Target, a bacterial DUF2442 domain-containing protein (possibly a single domain of it): MNPRVKFVNPTNNYQLMLEFTNGEWGVYDCKHLLNDGAYQAWRDIDYFRQVTVADGTLKWPQQQTINPDTLYLDSHKQ

Starting binder, a nanobody (VHH): QVQLQESGGGVVGPGGSLRLACAFSGRIDSRYFMAWFRQTPGEERDFVAAIRWSSGTASYGDFVEGRFTITRDNAKNTVNLQMNFLKPEDTADYYCAAFLRRPSGNAENYWGQGTQVTVSS

In silico complex, binder last:
């Protein structure tokens, strides 16, 4: 099972600093998702920044989420 | 509470180098990440580099392309950004930041005042 996110710090440029349960950390860049209809609410940056950690991944108030395995595998980790 | 002060900005020709420093006061420990961001007029702050204080591991923005290095100095309470092979598009205000992890999964964010880097053609 891939590590799950346990900490998120959103930035003002659609980037997320993340820490995972195994102690790895990194940056996930969400800019590529801005043109996806499922994430159009993110075009309001103040809405984007309302992200929280929930259920081993990230959730936004309107129930947008990122697949937890995709989140781990696609983050630029250290 | 953490207070941050950047230094080392200035004017340099293309291909040149600069070393930015961020001195901080207050208690920095394993809960902290230290970071550099940059901002051009009319744009949001863009991620340059971050370092986990406890391990010294670092992450960089895509535009860095191996040209910048973030380092920490525990003895001096500083975090540094070595910038090499500077390009005109690197012209910006550079901000030091400290991010305190909270158990809630949120961060408490502290920012410096910024230092201007200008790469003239």
């Amino acid at each position: 099972m891939n590590p799950r996110v346990k900490f998120v710090n959103p930035t003002n440029n659609y980037q997320l600093m993340l820490e995972f349960t195994n102690g790895e950390w990194g940056v996930y860049d969400c800019k590529h998702l801005l043109n996806d209809g499922a994430y159009q609410a993110w075009r309001d940056i103040d809405y984007f920044r309302q992200v929280t950690v929930a259920d081993g991944t990230l959730k936004w108030p309107q129930q947008q989420t990122i697949n937890p395995d995709t989140l781990y595998l696609d983050s630029h980790k250290q | 509470q953490v207070q941050l002060q950047e230094s080392g900005g200035g004017v340099v020709g293309p291909g040149g180098s600069l070393r930015l420093a961020c001195a901080f006061s207050g208690r920095i420990d394993s809960r902290y990440f230290m970071a550099w961001f940059r901002q051009t007029p009319g744009e949001e702050r863009d991620f340059v580099a971050a370092i986990r204080w406890s391990s010294g591991t670092a992450s960089y923005g895509d535009f860095v392309e191996g040209r910048f290095t973030i380092t920490r100095d525990n003895a001096k309470n500083t975090v540094n950004l070595q910038m090499n092979f500077l390009k005109p598009e690197d012209t910006a205000d550079y901000y030091c930041a400290a991010f305190l992890r909270r158990p809630s999964g949120n961060a408490e964010n502290y920012w410096g005042q910024g230092t201007q880097v200008t790469v003239s053609s």

The site lay mainly on the target's strands, including Phe7, Asn9, Met17, Glu19, Trp25 and Val27, and extended to a loop bearing Thr11 and Asn12. The nanobody met it with all three CDR loops and part of its framework. Numbering is sequential along each chain, not an antibody scheme, and residues are the binder's unless assigned to the target.

All structures and changes in binding were computed from modelled interfaces, not measured. Each mutant was compared with the template, the best design so far, and its edits were carried forward only if it ranked higher.

## Mutant 1

The edits were p.Phe33Asn in CDR1 and p.Gly56Asp and p.Thr57Ser in CDR2. Phe33 had packed against target Met17 and Trp25, Thr57 had hydrogen-bonded to that tryptophan, and Gly56 had made no steady contact.

The mutant was a better predicted binder and became the template. Asn33 kept only target Trp25, Ser57 added packing to its hydrogen bond, and Asp56 stayed clear. Framework Asp62 also reached target His76. Serine may have settled closer to the indole ring than branched threonine, but no edit could be credited alone.

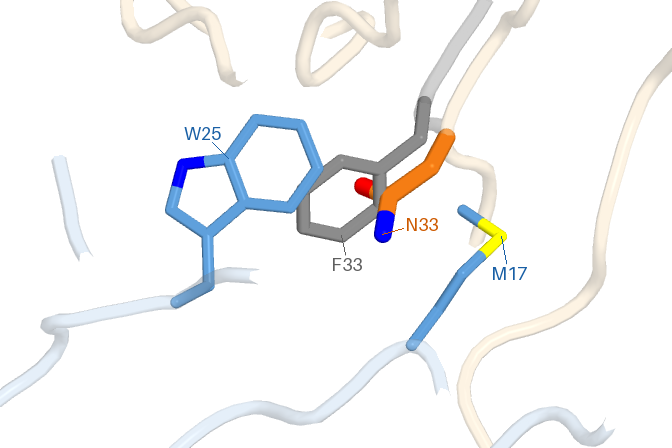
Close-up of p.Phe33Asn with target Met17 and Trp25, showing the old side chain in gray, the new one in orange and target residues in blue. Dashes in these pictures mark polar contacts in a single prediction; the text follows the consensus of the predictions, so the two can differ.

## Mutant 2

Here p.Ala58Glu in CDR2 accompanied p.Arg102Leu in CDR3. Ala58 had grazed target Trp25 and Gln78, while Arg102 had formed a backbone-to-backbone hydrogen bond with target Val8.

The pair was computed to be unfavorable. The Glu58 backbone bonded to target Gln78, and Leu102 only brushed target Phe7. CDR3 contacts shifted: Gly105 took over target Val8, and Ala107 and Asn109 replaced Phe99 and Leu100 at target Asn9. Asn33 lost target Trp25, a possible cost, though these exchanges did not clearly explain the decline.

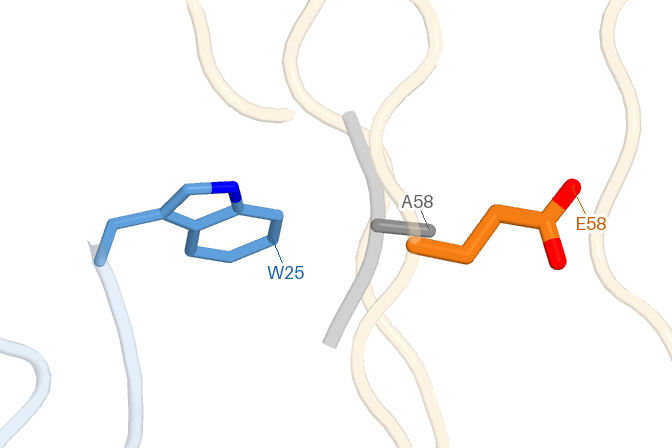
Position 58 is shown with p.Ala58Glu, beside target Trp25.

## Mutant 3

CDR2 received p.Ala50Leu and p.Arg52Ser. Both original residues had rested on target Trp25. Arg52 had also formed a salt bridge with target Glu19 and a hydrogen bond to the backbone of target Gly23.

This was a much poorer predicted binder, with no reliable placement on the target. Serine lacks the reach and charge to replace arginine, and leucine may have crowded the tryptophan.

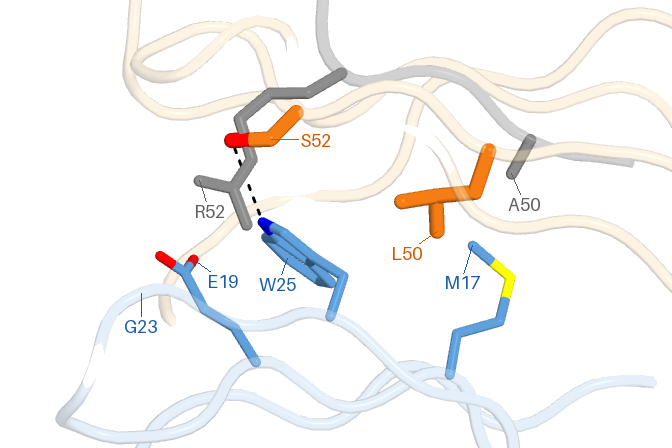
The edits p.Arg52Ser and p.Ala50Leu appear with target Met17, Glu19, Gly23 and Trp25.

## Mutant 4

CDR3 carried p.Phe99Ser, p.Leu100Glu and p.Asn106Tyr. Phe99 had lain against target Asn9 and Met17, the Leu100 backbone had bonded to that asparagine, and Asn106 had skimmed target Arg49.

The combination was computed to be strongly unfavorable, and the complex could not be modelled with confidence. Exchanging neighboring hydrophobic residues for polar ones plausibly uncovered target Met17 and unsettled the loop.

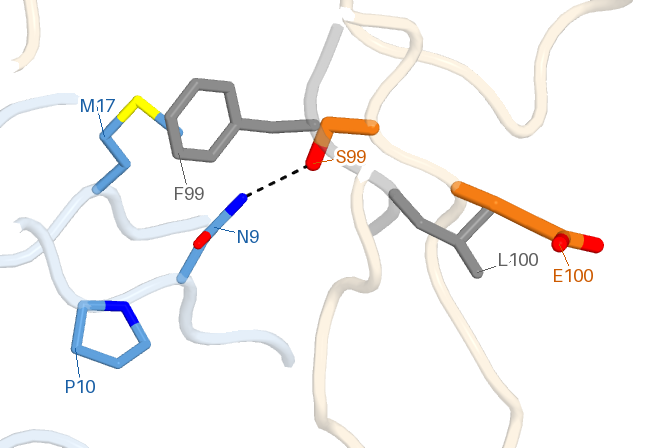
Target Asn9, Pro10 and Met17 are drawn around p.Phe99Ser and p.Leu100Glu.

## Mutant 5

This mutant paired p.Ala58Ile in CDR2 with p.Gly105Tyr in CDR3. Ala58 had lightly touched target Trp25 and Gln78, and Gly105 had bonded backbone to backbone with target Val51.

It proved a far poorer predicted binder, without a dependable pose. Glycine permits a close approach between main chains, which tyrosine may have blocked, although Ile58 could also have contributed.

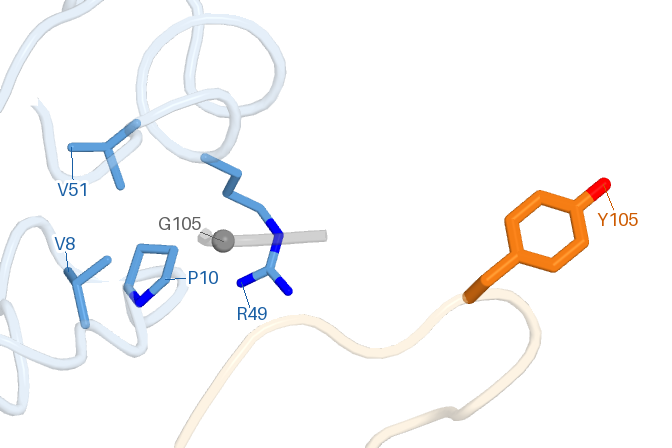
With the mutant laid onto the template's pose, p.Gly105Tyr is shown near target Val8, Pro10, Arg49 and Val51.

## Mutant 6

The edits p.Phe99Leu and p.Pro103Ile both fell in CDR3. Phe99 had covered target Asn9 and Met17. Pro103 had packed against target Phe7 and Val53, with a main-chain hydrogen bond to the latter.

Together they were computed to be unfavorable. Ile103 preserved the proline's contacts and Asn109 gained a bond to target Asn9, but Leu99 only grazed target Asn9, Thr11 and Met17. Leucine probably filled this space less well than an aromatic ring, and losing proline may have loosened the loop.

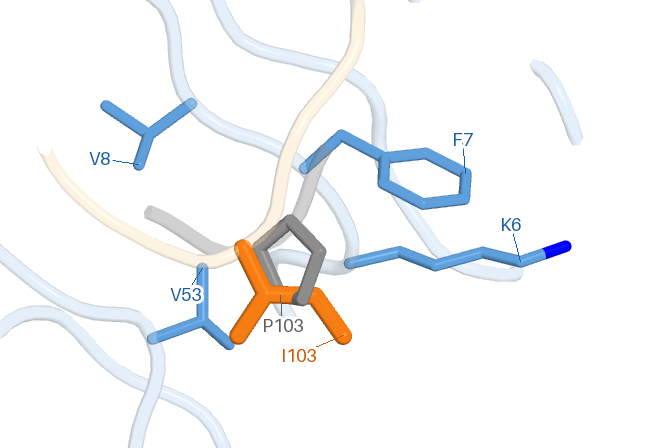
Close-up of p.Pro103Ile among target Lys6, Phe7, Val8 and Val53.

## Mutant 7

In CDR2, p.Ile51Tyr and p.Arg52Phe were combined with p.Asn109Arg in CDR3. Arg52 had engaged target Glu19, Gly23 and Trp25. Ile51 had only brushed target Trp25, as Asn109 had target Asn9 and Arg49.

The result was a much poorer predicted binder whose position remained uncertain. Phenylalanine can pack on tryptophan but offers neither a charge nor a side-chain hydrogen bond, so losing Arg52 was a likely cause.

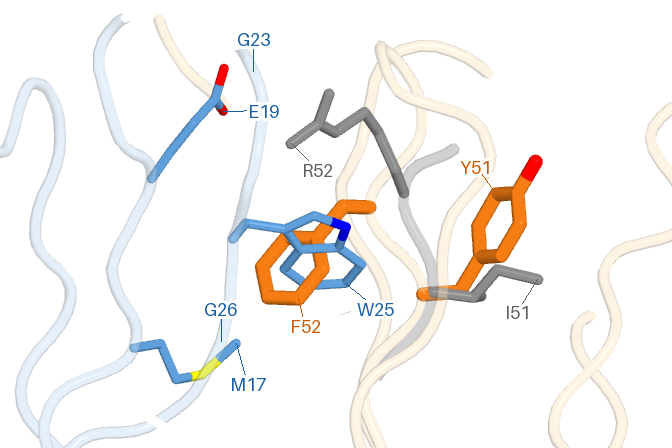
The edits p.Arg52Phe and p.Ile51Tyr, laid onto the template's pose, appear with target Met17, Glu19, Gly23, Trp25 and Gly26.

## Mutant 8

Adjacent CDR3 positions received p.Leu100Arg and p.Arg101Ser. The Leu100 backbone had bonded to target Asn9, while Arg101 had lain on target Phe7 and formed a salt bridge with target Glu19.

The change was computed to be highly unfavorable and gave no trustworthy complex. An arginine one position earlier apparently could not substitute, perhaps because neighboring side chains in an extended segment point different ways.

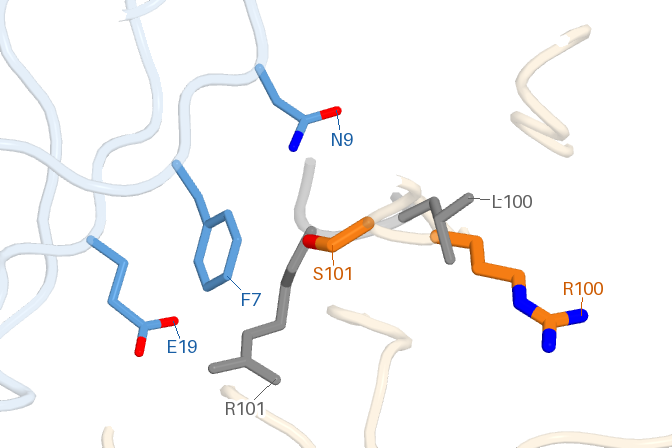
Target Phe7, Asn9 and Glu19 are shown with p.Arg101Ser and p.Leu100Arg, laid onto the template's pose.

## Mutant 9

The edits were p.Ile51Leu in CDR2 and p.Arg101Lys in CDR3. Ile51 had made marginal contact with target Trp25, and Arg101 had spanned target Phe7 and Glu19.

This mutant was a far poorer predicted binder, and no convincing pose emerged. Lysine keeps the charge but lacks the flat guanidinium group, which can stack on a ring and pair with a carboxylate. Charge alone may therefore have been insufficient, though an effect of Leu51 was not excluded.

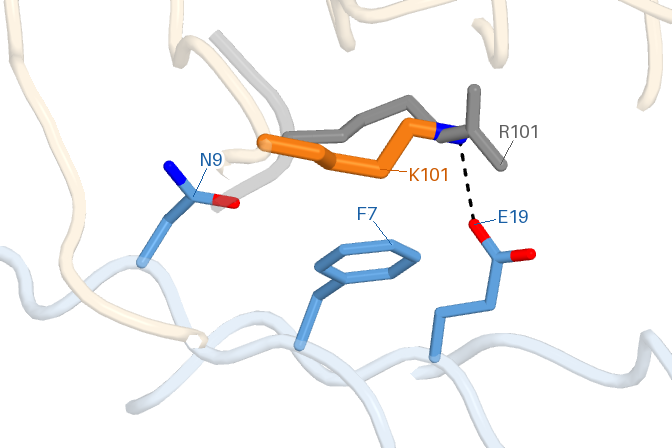
Close-up of p.Arg101Lys with target Phe7, Asn9 and Glu19.

## Mutant 10

CDR3 was altered by p.Phe99Asn and p.Arg102Trp. Phe99 had packed against target Asn9 and Met17, and the Arg102 main chain had bonded to that of target Val8.

These edits were computed to be strongly unfavorable, leaving the binding mode unresolved. Small, polar asparagine was probably a poor partner for methionine, and tryptophan's bulk may have distorted the loop.

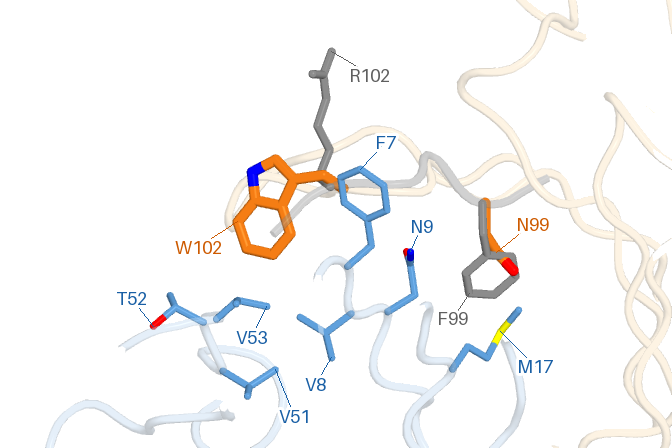
Laid onto the template's pose, p.Phe99Asn and p.Arg102Trp appear with target Phe7, Val8, Asn9, Met17 and Val51 to Val53.

## Mutant 11

This mutant joined p.Asn33Val in CDR1 to p.Arg102Leu and p.Ser104Ile in CDR3. Asn33 had contacted target Trp25, Arg102 the backbone of target Val8, and Ser104 target Thr52.

It was a much poorer predicted binder and could not be placed reliably. Leu102 had still allowed a defined complex in mutant 2, so suspicion fell more on the branched Val33 and Ile104, either of which may have fitted badly.

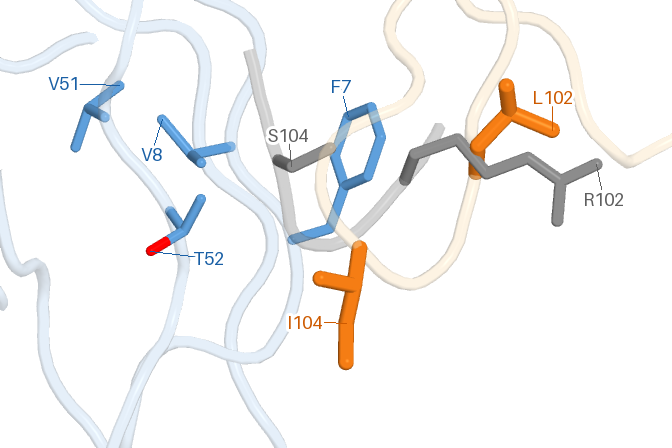
The edits p.Arg102Leu and p.Ser104Ile are drawn beside target Phe7, Val8, Val51 and Thr52.

## Mutant 12

Tyrosines entered CDR2 and CDR3 through p.Arg52Tyr and p.Pro103Tyr. Arg52 had linked target Glu19, Gly23 and Trp25, while Pro103 had sat against target Phe7 and Val53.

The pair was computed to be very unfavorable, with no credible pose. Tyrosine can donate a hydrogen bond but cannot restore the salt bridge, and its ring may have been too large at position 103.

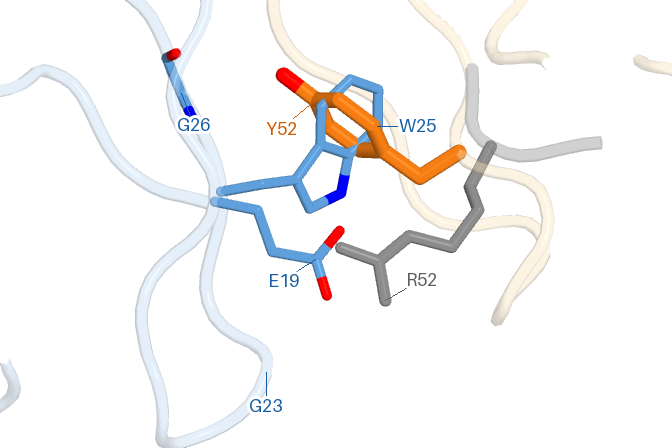
Target Glu19, Gly23, Trp25 and Gly26 are shown with p.Arg52Tyr, laid onto the template's pose.

## Mutant 13

Here p.Ala50Thr in CDR2 came with p.Leu100Val in CDR3. Ala50 had packed against target Trp25, and Leu100 had bonded through its backbone to target Asn9.

A far poorer predicted binder resulted, its pose undetermined. As in mutant 3, a larger residue at position 50 may have lacked room beside the indole. Valine could also have altered the loop's backbone geometry.

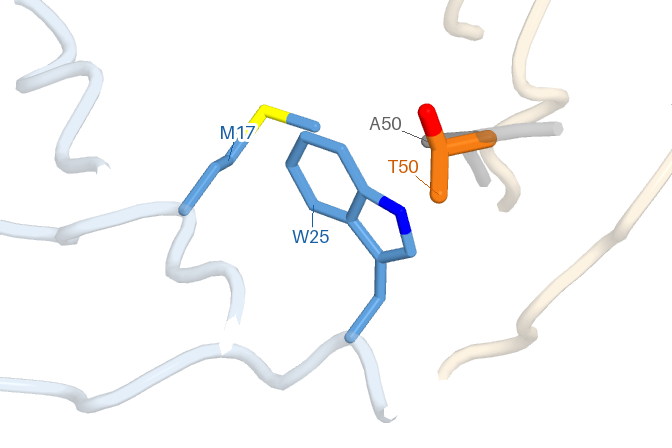
Close-up of p.Ala50Thr next to target Met17 and Trp25.

## Mutant 14

The CDR3 edits were p.Arg102Trp and p.Asn109Lys. Arg102 had paired with the backbone of target Val8, and Asn109 had lain just within reach of target Asn9 and Arg49.

They were computed to be strongly unfavorable, and the model found no secure arrangement. Trp102 may have been too bulky, as suspected in mutant 10, or Lys109 may have been repelled by target Arg49.

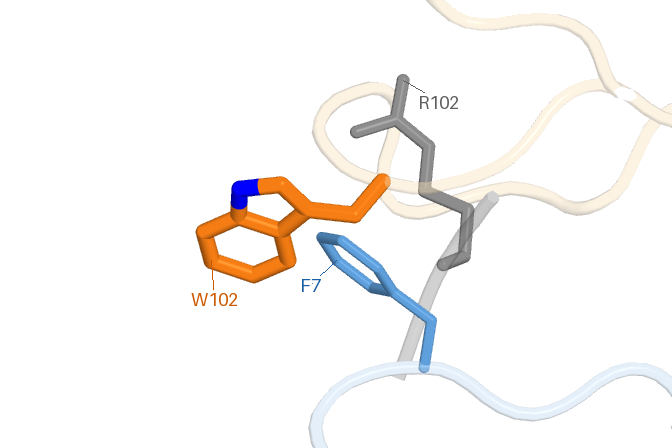
The edit p.Arg102Trp, laid onto the template's pose, appears with target Phe7.

## Mutant 15

This mutant combined p.Ile51Val in CDR2 with p.Phe99His in CDR3. Ile51 had skimmed target Trp25, and Phe99 had rested on target Asn9 and Met17.

It was a poorer predicted binder. Binder Val51 still grazed target Trp25, while His99 kept target Met17 and hydrogen-bonded to target Asn9. Gly105 replaced Arg102 at target Val8, Ala107 and Asn109 replaced Leu100 at target Asn9, and Pro103 left target Phe7. The new polar contacts perhaps failed to compensate for a smaller, less hydrophobic ring.

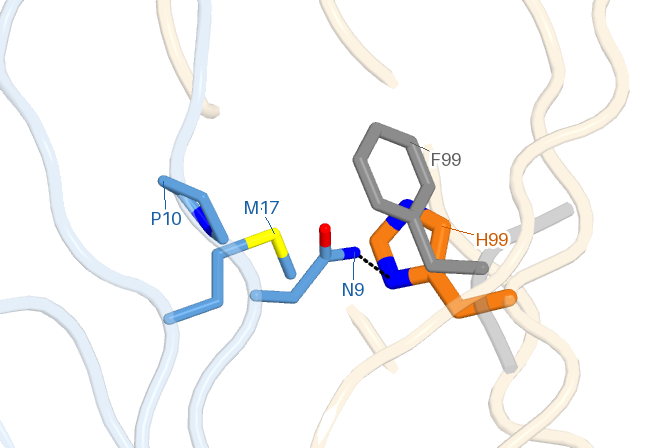
Target Asn9, Pro10 and Met17 are drawn with p.Phe99His.

## Mutant 16

CDR2 received p.Ile51Met and p.Ser55Asp. Ile51 had lightly touched target Trp25, and Ser55 had made no lasting contact.

The edits were computed to be favorable, and this mutant became the template. Met51 remained marginal and Asp55 stayed off the target. Asn33 took over target Met17 from Phe99, and Asp62 lost target His76. These contacts did not explain the gain, which may have come indirectly from the shape of CDR2.

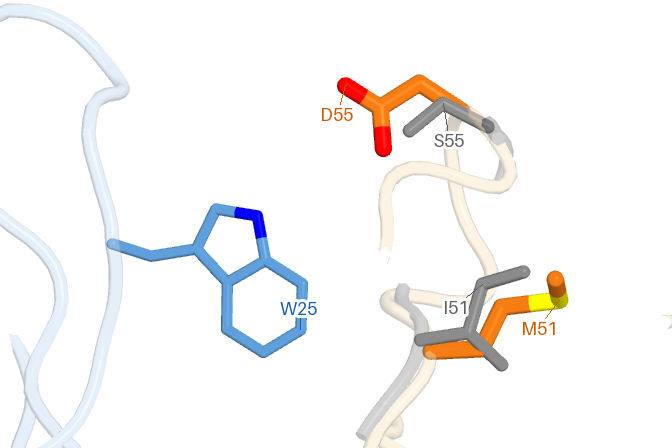
Close-up of p.Ile51Met and p.Ser55Asp with target Trp25.

## Mutant 17

The reversion p.Asn33Phe in CDR1 was paired with p.Arg102Leu in CDR3. Asn33 had packed against target Met17 and Trp25, and Arg102 had bonded to the backbone of target Val8.

This was a better predicted binder, and both edits were kept. Phe33 spanned target Phe7, Met17 and Trp25, while Leu102 made no steady contact. Phe99 traded target Asn9 for Met17, Gly105 bonded to target Val8, Ala107 replaced Pro103 on target Phe7, and Leu100 lost its bond to target Asn9. Broader aromatic packing plausibly helped, but neither edit was isolated, and both positions had behaved differently in other combinations.

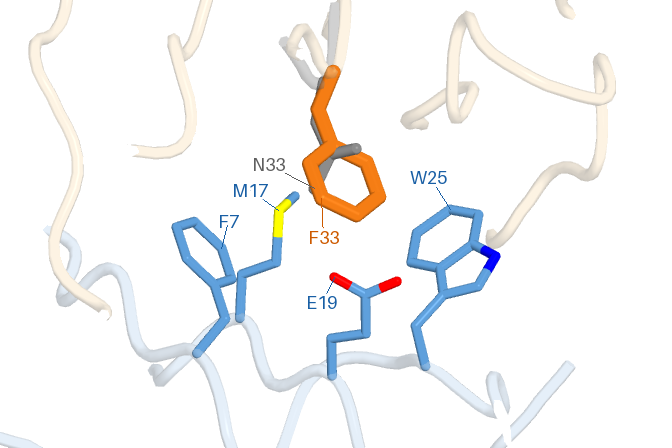
The edit p.Asn33Phe is shown with target Phe7, Met17, Glu19 and Trp25.

## The final design and the target's preferences

Mutant 17 was the best design overall: QVQLQESGGGVVGPGGSLRLACAFSGRIDSRYFMAWFRQTPGEERDFVAAMRWSDDSASYGDFVEGRFTITRDNAKNTVNLQMNFLKPEDTADYYCAAFLRLPSGNAENYWGQGTQVTVSS

It carried p.Ile51Met, p.Ser55Asp, p.Gly56Asp, p.Thr57Ser and p.Arg102Leu, and was a far better predicted binder than the starting nanobody, with a confidently modelled interface.

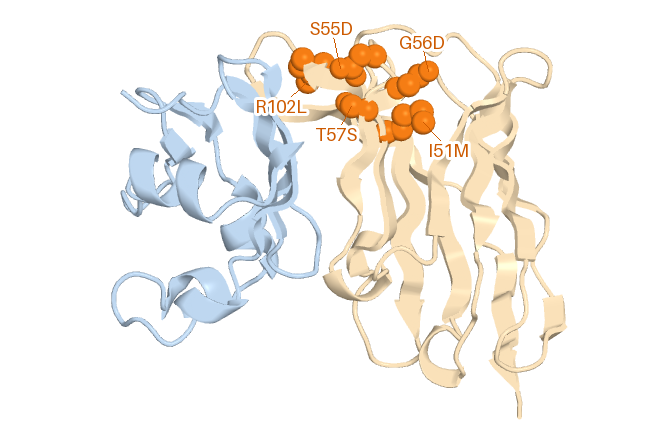
The whole final complex, with the target in pale blue, the binder in pale orange and side chains that differ from the start as orange spheres.

Because edits always came in groups, single-position preferences remained inferences. The predictions favored arginines at 52 and 101, each pairing with target Glu19 while packing on an aromatic ring, target Trp25 and Phe7 respectively. They favored phenylalanine at 99 over target Met17 and, depending on context, at 33 beside it. Small residues suited the close approaches: Ala50 and Ser57 at target Trp25, and Gly105 at the backbone of target Val8. Ala107 and Asn109 met target Asn9, while framework Phe37, Glu44, Asp46 and Phe47 extended the interface across target Thr11 to Asn13, Gln15 and Val27. Aspartates were accepted at 55 and 56, clear of the target.

The predictions argued against replacing either key arginine, even with lysine at 101, and against smaller or more polar residues at 99. Mutants that enlarged position 50 or 105, replaced Leu100, or put tryptophan at 102 or a positive charge at 109 were all computed to be strongly unfavorable.